A binder for this site on the Flavobacteriaceae ribonuclease P protein component faces a mixed chemical problem: hydrophobic side chains and polar backbone groups lie among charged residues, spread over helices, strands and loops. The binder here is a nanobody, and each candidate is compared with the working design, the best so far. Every structure and every effect on binding described here is computed, not measured.

Target sequence: MKLTYNKTEKLKSKKEIEALFLKGKSVSAWPLRLVYLKNEKTNKVGVSVSKRNFKLAVDRIRIKRLLREAYRLNKTFLKDNNIEGFSFMILYNNKEMPDFNLINSKVKTLFTKFNDQNSKVKE

Starting nanobody: QLQLVESGGGLVQAGGSMRLSCAASGFISDYLVGWHRQAPGKQRELVAKILGDSTYYDDSVKGRFTISRDNTKNTVYLQMNSLKVEDTAVYYCAALLYSDGGFEPYWGQGTQVTVSS

The predicted pose of the binder on its target:
Amino acid sequence: MKLTYNKTEKLKSKKEIEALFLKGKSVSAWPLRLVYLKNEKTNKVGVSVSKRNFKLAVDRIRIKRLLREAYRLNKTFLKDNNIEGFSFMILYNNKEMPDFNLINSKVKTLFTKFNDQNSKVKE
Amino acid sequence: QLQLVESGGGLVQAGGSMRLSCAASGFISDYLVGWHRQAPGKQRELVAKILGDSTYYDDSVKGRFTISRDNTKNTVYLQMNSLKVEDTAVYYCAALLYSDGGFEPYWGQGTQVTVSS
Repeated sequence: MKLTYNKTEKLKSKKEIEALFLKGKSVSAWPLRLVYLKNEKTNKVGVSVSKRNFKLAVDRIRIKRLLREAYRLNKTFLKDNNIEGFSFMILYNNKEMPDFNLINSKVKTLFTKFNDQNSKVKE
Repeated sequence: QLQLVESGGGLVQAGGSMRLSCAASGFISDYLVGWHRQAPGKQRELVAKILGDSTYYDDSVKGRFTISRDNTKNTVYLQMNSLKVEDTAVYYCAALLYSDGGFEPYWGQGTQVTVSS
């Protein structure tokens, strides 16, 4: 069992997720969406897969594993662009099972779009 | 399967008021409900959201528009005051149950709001 997504993250994040969706902004790179909100001291990243689109827990776990791996391979983008103090949620919204190359490509696009939207205000 | 039906749109003169309704086919108390609008040739944009008692407004409508809900009628309202020509758009209601792990809102078919000068 992976330790990345445990019960305390999901239960603790109800209030964080509510604030994220109520006040947060998003960018999309189909089939992914990134929802984000400033007001964290360190970056926090969650991943999510629709129960409506994937009824079997094993399928959702597989997709979440792909999303986490893509985040880990691309998280240096956040450091390199001085991105800190954000809550992020990366959501998979398609009904079809993805491969890693698709997920990785779209995570890169999401982070680029996030940075473009958040760089313009600061310079 | 949640269904949303918008109503209350129409023609109004600039400076006027209008109230939109979004009637849901089931309980919406746990949903994030929002109004979006799309003007001709433009992208759909957020107007307002409500979750429980908390609200959020786009800067372009703050102070003029008020979102509210009546959970006993499964209905969300958008009160629009001091309307401007640039508020002309099709207004869509959207409802998201974010706790299900996806970002796939239910959408209504929209209601036209036309503000004339």

Numbering is sequential along each chain and follows no antibody scheme. Substitutions are always in the binder.

## Candidate 1: E104S

In CDR3, E104 forms a salt bridge and a backbone hydrogen bond with target R52, and hydrogen-bonds to target N53. Does E104S improve recognition of the target?

No, predicted recognition is about the same. Serine keeps only the backbone bond, suggesting that the glutamate side chain adds little in this pose.

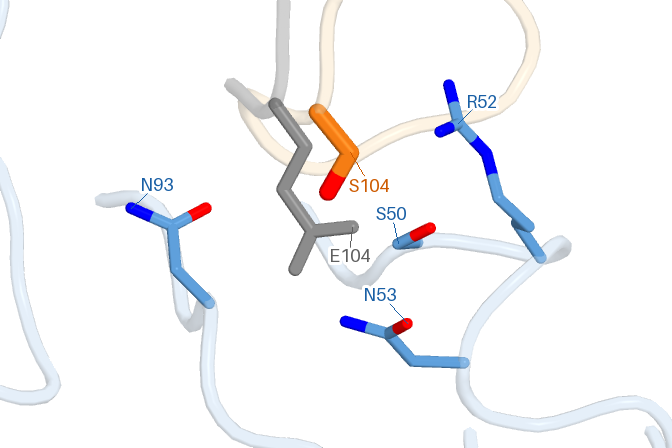
E104S is shown with the old side chain gray, the new one orange, and target S50, R52, N53 and N93 blue. Only one of the repeated predictions is pictured each time, with dashes for its possible hydrogen bonds; the text counts only contacts that most of the models share.

## Candidate 2: G102R

G102 in CDR3 grazes target S48, V49, S50, L91 and N93. What happens to binding with G102R?

It is predicted to fall sharply, and no reliable pose emerges. Arginine may be too bulky here, or repelled by nearby target K51 and R52.

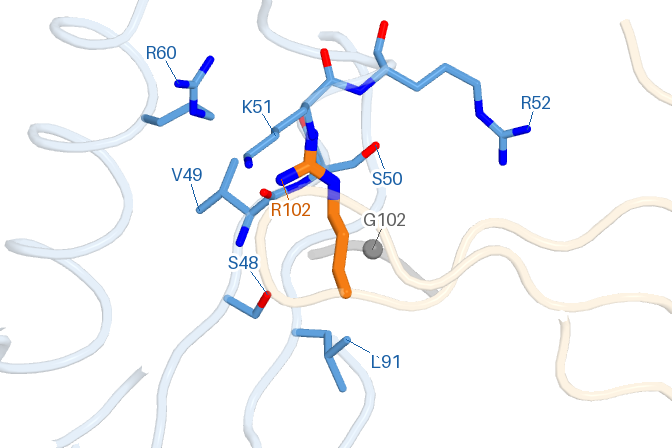
G102R is laid onto the earlier pose, beside target S48 through R52, R60 and L91.

## Candidate 3: K49Y and E104N

K49 in CDR2 rests against target L22 and hydrogen-bonds to the backbone of F21 and L22, while E104 pairs with target R52. Does binding drop after K49Y and E104N?

Yes, predicted binding drops steeply, with no dependable pose. Since position 104 tolerates serine, suspicion falls on K49Y, though it is not tested alone.

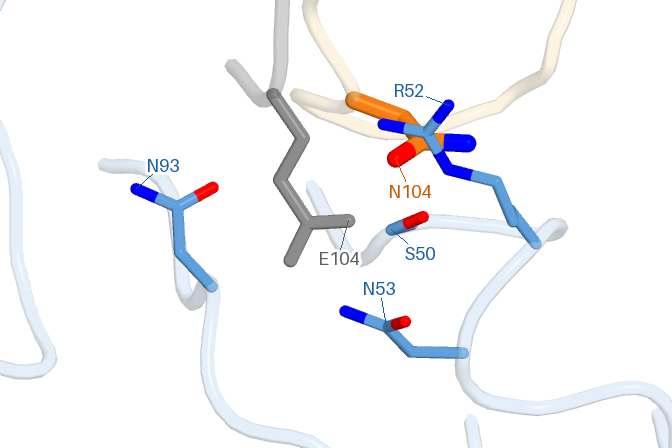
E104N is laid onto the earlier pose, near target S50, R52, N53 and N93.

## Candidate 4: Y56F

Y56 in CDR2 lies against target L22 and K23. Does Y56F leave binding intact?

Yes, modelled binding is essentially untouched. Phenylalanine keeps both contacts, so the hydroxyl seems dispensable. Without a gain, the working design stays as it is.

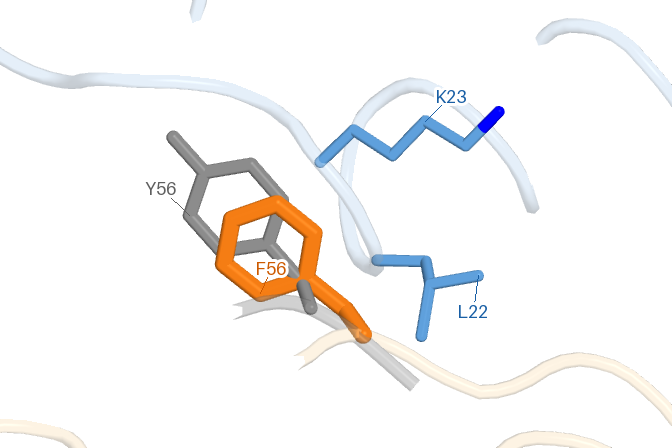
Y56F is shown beside target L22 and K23.

## Candidate 5: G52E and G102D

Binder G52 in CDR2 has no lasting target contact, and G102 only brushes the target strand around S50. How does a candidate with G52E and G102D fare against the working design?

It is predicted to fare worse. D102 hydrogen-bonds to target S50 and forms a salt bridge with target R52, but binder E52 sits near target E18. Repulsion between those acids may outweigh the new bonds.

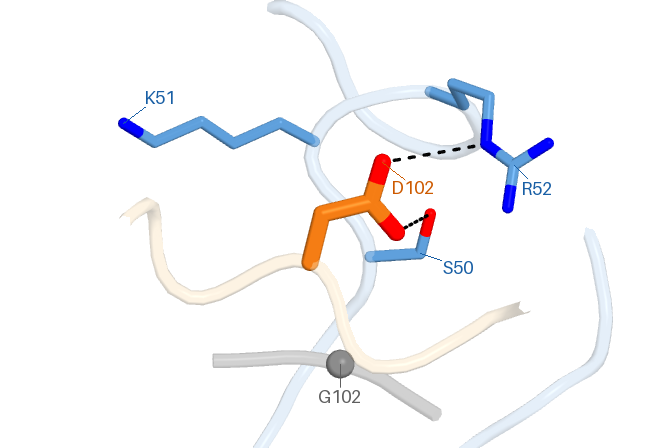
G102D is shown near target S50, K51 and R52, with the old binder laid onto the new pose.

## Candidate 6: S54I

S54 in CDR2 makes only glancing contact with target L22. Does S54I improve recognition?

No, computed recognition worsens greatly. There is no trustworthy pose, so contacts cannot explain the loss. The loop may not accommodate a branched, hydrophobic side chain here.

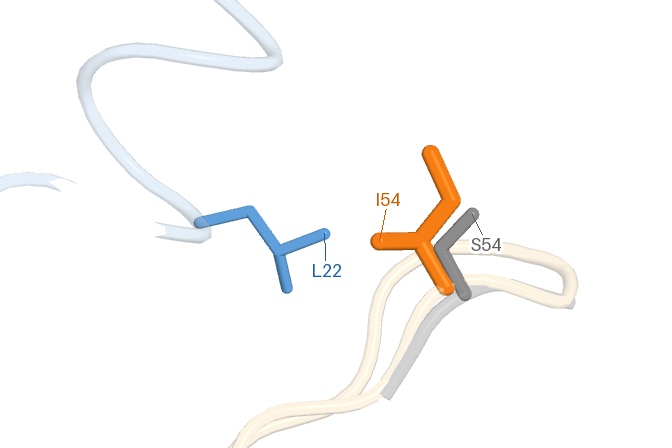
S54I is laid onto the earlier pose, beside target L22.

## Candidate 7: Y98V and G102D

Y98 in CDR3 touches target I17 and F21 and hydrogen-bonds to E18, while G102 skims the target strand. What happens to binding with Y98V and G102D?

It is predicted to rise, and this becomes the working design. The pose shifts, with V98 against target I17 and E18. D102 hydrogen-bonds to target S50 and the K51 backbone, and forms a salt bridge with target R52. An acid plausibly suits this basic loop, although neither substitution is isolated.

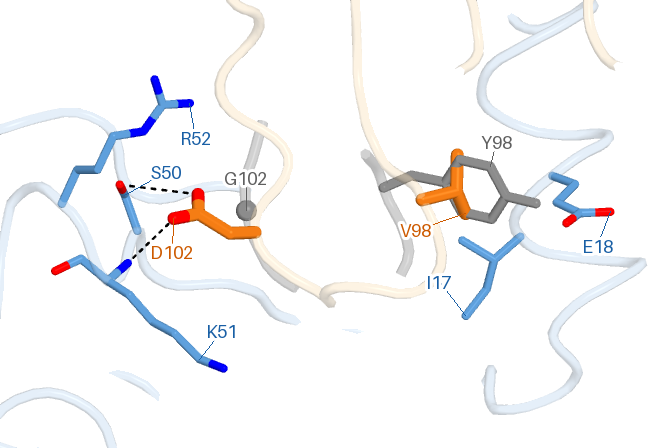
G102D and Y98V are shown with target I17, E18, S50, K51 and R52, the old binder laid onto the new pose.

## Candidate 8: P105E

P105 in CDR3 scarcely reaches target R52. Does binding go down after P105E?

No, predicted binding goes up, and P105E is carried forward. E105 forms a salt bridge with target R33, and its backbone hydrogen-bonds to target R52. The pose shifts again. Both the charge pairing and release from proline's rigid backbone may help.

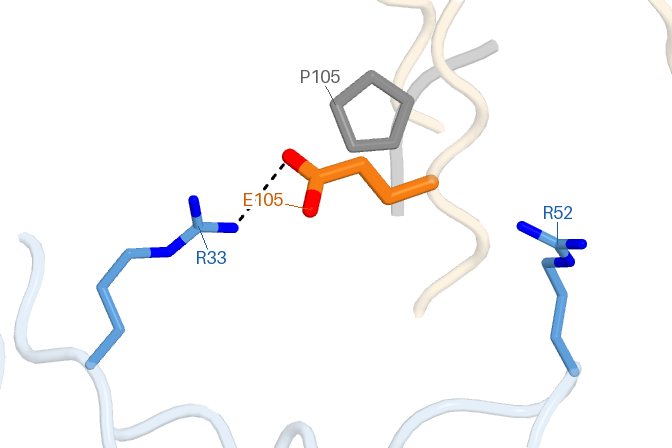
P105E is shown with target R33 and R52.

## Candidate 9: F103Q

F103 in CDR3 now nestles against target S48, V49, S50, L91, Y92 and N93, pairing its backbone with those of V49 and K51. Does F103Q leave binding intact?

No, it severely impairs predicted binding. Glutamine retains the backbone pairing and hydrogen-bonds to target S48 and N93, but packs less widely. Those polar bonds apparently cannot replace a broad, flat ring.

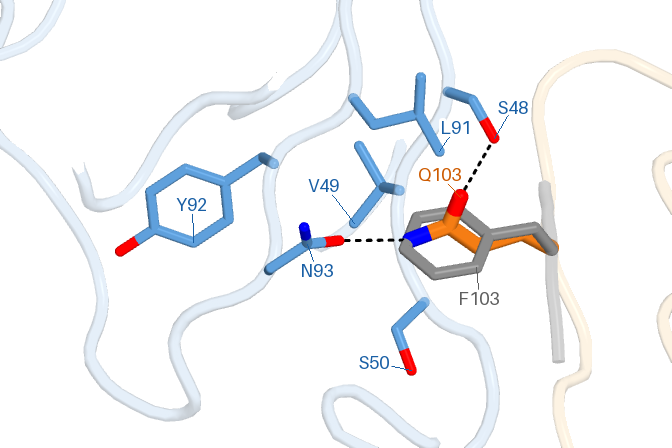
F103Q is shown among target S48, V49, S50, L91, Y92 and N93.

## Candidate 10: L96Q and D102F

L96 in CDR3 leans on target F21, and D102 now forms salt bridges with target R60 and K64. How does the combination of L96Q and D102F fare?

It fares worse in the prediction. Q96 hardly reaches target F21, while F102 still touches target K51 but loses both salt bridges. Either the lost hydrophobic contact or the lost charge could be responsible.

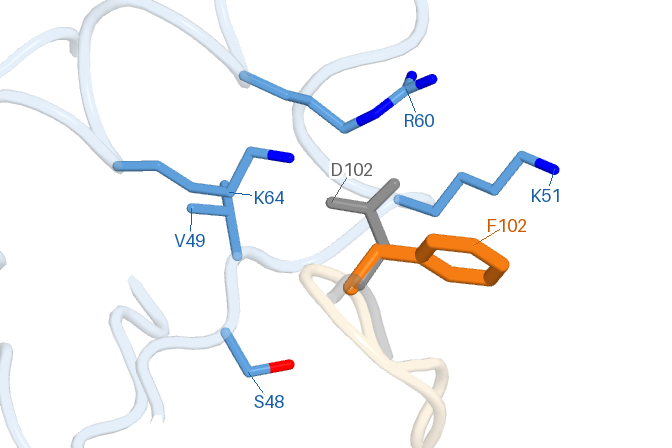
D102F is shown with target S48, V49, K51, R60 and K64.

## Candidate 11: L32F and G52R

L32 in CDR1 sits against target F21 and L22, while binder G52 has no regular partner. Do L32F and G52R improve recognition?

Yes, predicted recognition improves, and both join the working design. F32 covers target E18 as well as F21 and L22, and binder R52 forms a salt bridge with that E18. Wider coverage of the helix and complementary charge may both contribute.

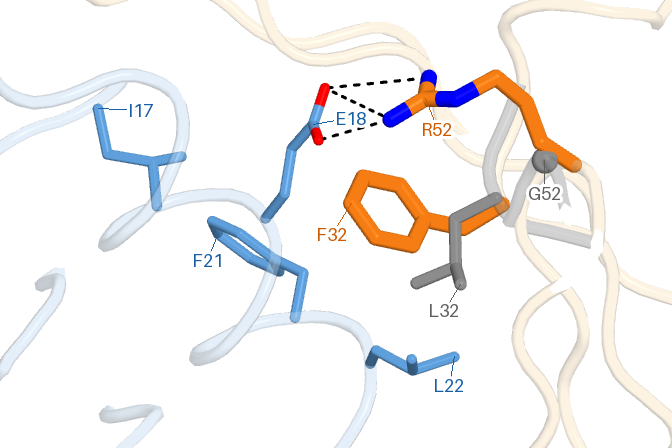
L32F and G52R are shown with target I17, E18, F21 and L22.

## Candidate 12: L51I and F103H

L51 in CDR2 contacts target E18, and F103 lies across the target strands. What happens to binding with L51I and F103H?

It is expected to stay put, and neither is kept. I51 touches target L22 instead. H103 preserves the backbone pairing and much of the packing, and hydrogen-bonds to target S48 and N93. Its aromatic ring may supply what glutamine lacks.

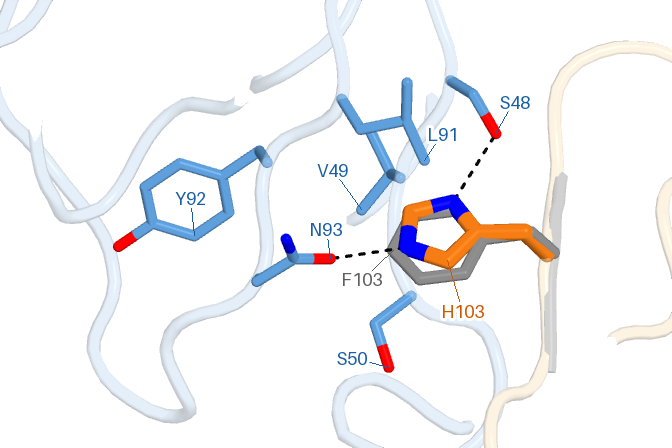
F103H is shown among target S48, V49, S50, L91, Y92 and N93.

## Candidate 13: L51D

Binder L51 presents an uncharged side chain to target E18. Does binding fall after L51D?

Yes, computed binding falls sharply. D51 places a negative charge beside target E18, and binder R52 now lies near the positive target K14. Like-charge repulsion and lost packing are probable causes.

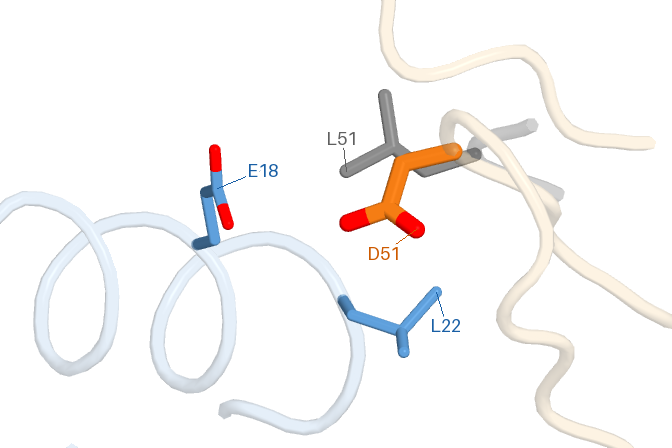
L51D is shown beside target E18 and L22.

## Candidate 14: F103T

F103 spans target S48 to S50 and L91 to N93. Does F103T leave binding intact?

No, it impairs modelled binding. Threonine keeps the backbone pairing but loses the packing, presumably because it is too small, and binder E105 loses its salt bridge with target R33. The contacts do not explain why glutamine does worse still.

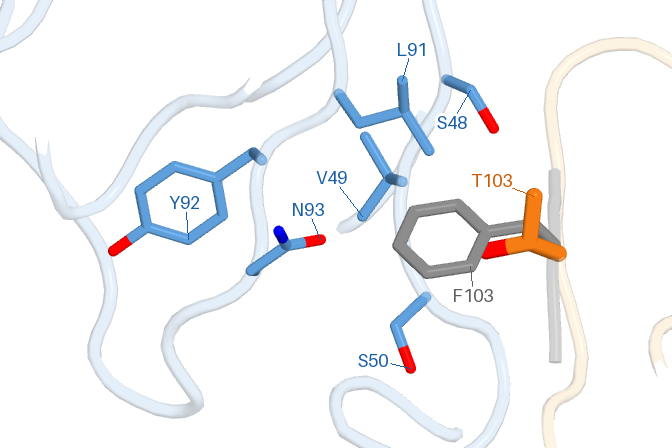
F103T is shown among target S48, V49, S50, L91, Y92 and N93.

## Candidate 15: V98Y

V98 now touches only target F21. How does V98Y, which restores the starting residue, fare against the working design?

It is predicted to fare better and is kept. Tyrosine reaches target I17, F21 and M89, probably filling this hydrophobic patch more fully. A substitution adopted as part of a pair, as valine is here, deserves retesting once the pose moves.

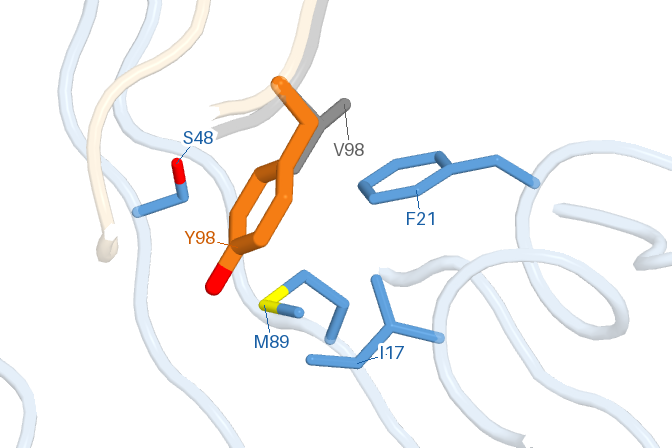
V98Y is shown with target I17, F21, S48 and M89.

## Candidate 16: D30K and Y56N

D30 in CDR1 has no persistent target contact, and Y56 rests on target L22 and K23. Does binding decline after D30K and Y56N?

No, predicted binding stays level, and neither is adopted. K30 also finds no partner. N56 keeps both contacts and hydrogen-bonds to the target L22 backbone, so a ring seems optional here.

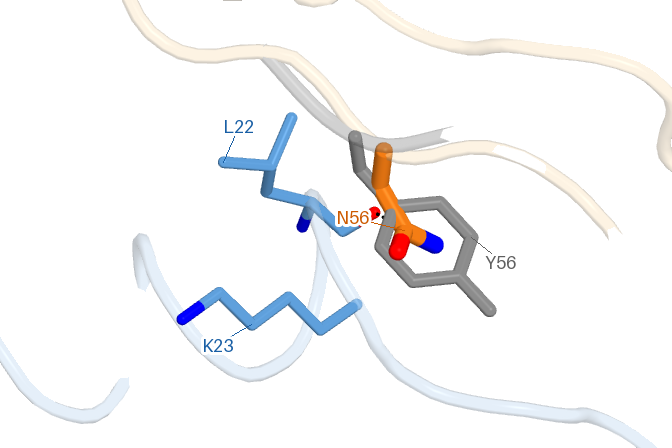
Y56N is shown beside target L22 and K23.

## Candidate 17: I50L and T55S

I50 and T55 in CDR2 both graze target L22. Do I50L and T55S improve recognition?

No, computed recognition is about unchanged, as the working design also remains. L50 still grazes target L22, and S55 has no stable contact. These conservative changes are probably too peripheral to matter.

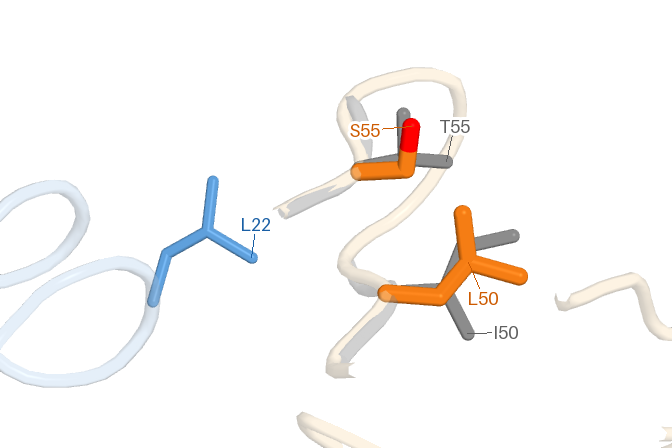
I50L and T55S are shown near target L22.

## Candidate 18: F103Y

F103 contacts both target strands, reaching Y92 and the adjoining N93. What happens to binding with F103Y?

It is expected to hold steady, so phenylalanine stays. Tyrosine retains most of the packing and adds hydrogen bonds to target N93 and the Y92 backbone. These may only repay the cost of removing its hydroxyl from water.

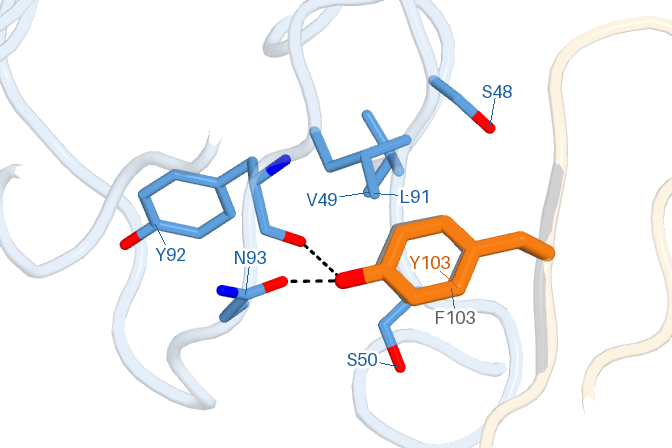
F103Y is shown among target S48, V49, S50, L91, Y92 and N93.

## Candidate 19: F32R and Y98I

F32 covers target E18, F21 and L22, while Y98 meets target I17, F21 and M89. Do F32R and Y98I leave binding intact?

No, they impair predicted binding. R32 touches target F21 and hydrogen-bonds to its backbone but gives up E18 and L22, and I98 loses target M89. Reduced packing at either position could account for the decline.

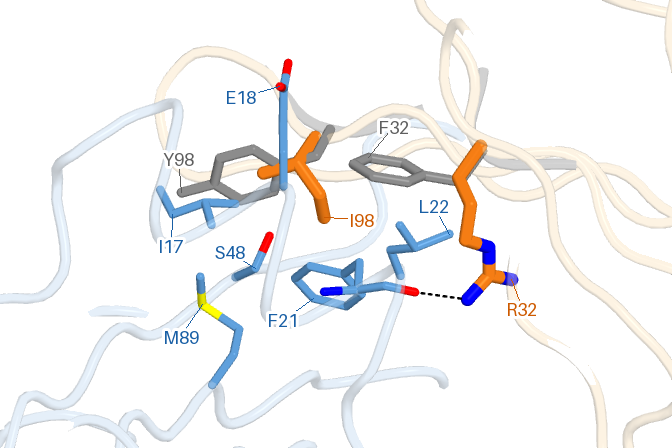
Y98I and F32R are shown with target I17, E18, F21, L22, S48 and M89.

## What this target wants from a binder

The best design overall is candidate 15, which carries L32F, G52R, G102D and P105E, with tyrosine back at position 98. It is predicted to bind far better than the start, and its interface is modelled with confidence.

Final sequence: QLQLVESGGGLVQAGGSMRLSCAASGFISDYFVGWHRQAPGKQRELVAKILRDSTYYDDSVKGRFTISRDNTKNTVYLQMNSLKVEDTAVYYCAALLYSDGDFEEYWGQGTQVTVSS

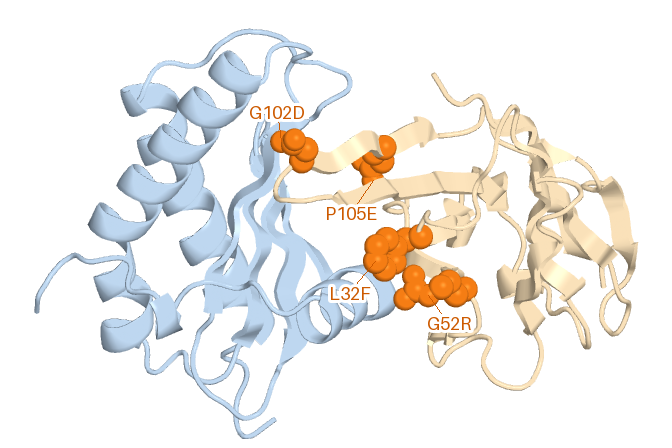
The whole final complex is shown with the target pale blue, the binder pale orange and side chains that differ from the start as orange spheres.

The predictions favor aromatic side chains at binder positions 32 and 98, which together with L96 cover the hydrophobic patch of target I17, F21, L22 and M89. They also favor a ring at 103, where the binder backbone pairs with target V49 and K51. Phenylalanine and tyrosine serve about equally, and histidine is tolerated alongside L51I.

The favored charges match their local surroundings. Binder E105 meets target R33, binder D102 meets target R60 and K64, and binder R52 meets target E18, although only E105 is introduced alone. Binder K49, which bonds to the backbone of the target helix, appears worth keeping, whereas positions 30, 50, 55, 56 and 104 tolerate some change.

The predictions argue against acids at binder positions 51 and probably 52, near target E18, and against arginine at 102, isoleucine at 54 and loss of the ring at 103. Overall, they favor broad packing and complementary charge over simply adding hydrogen bonds.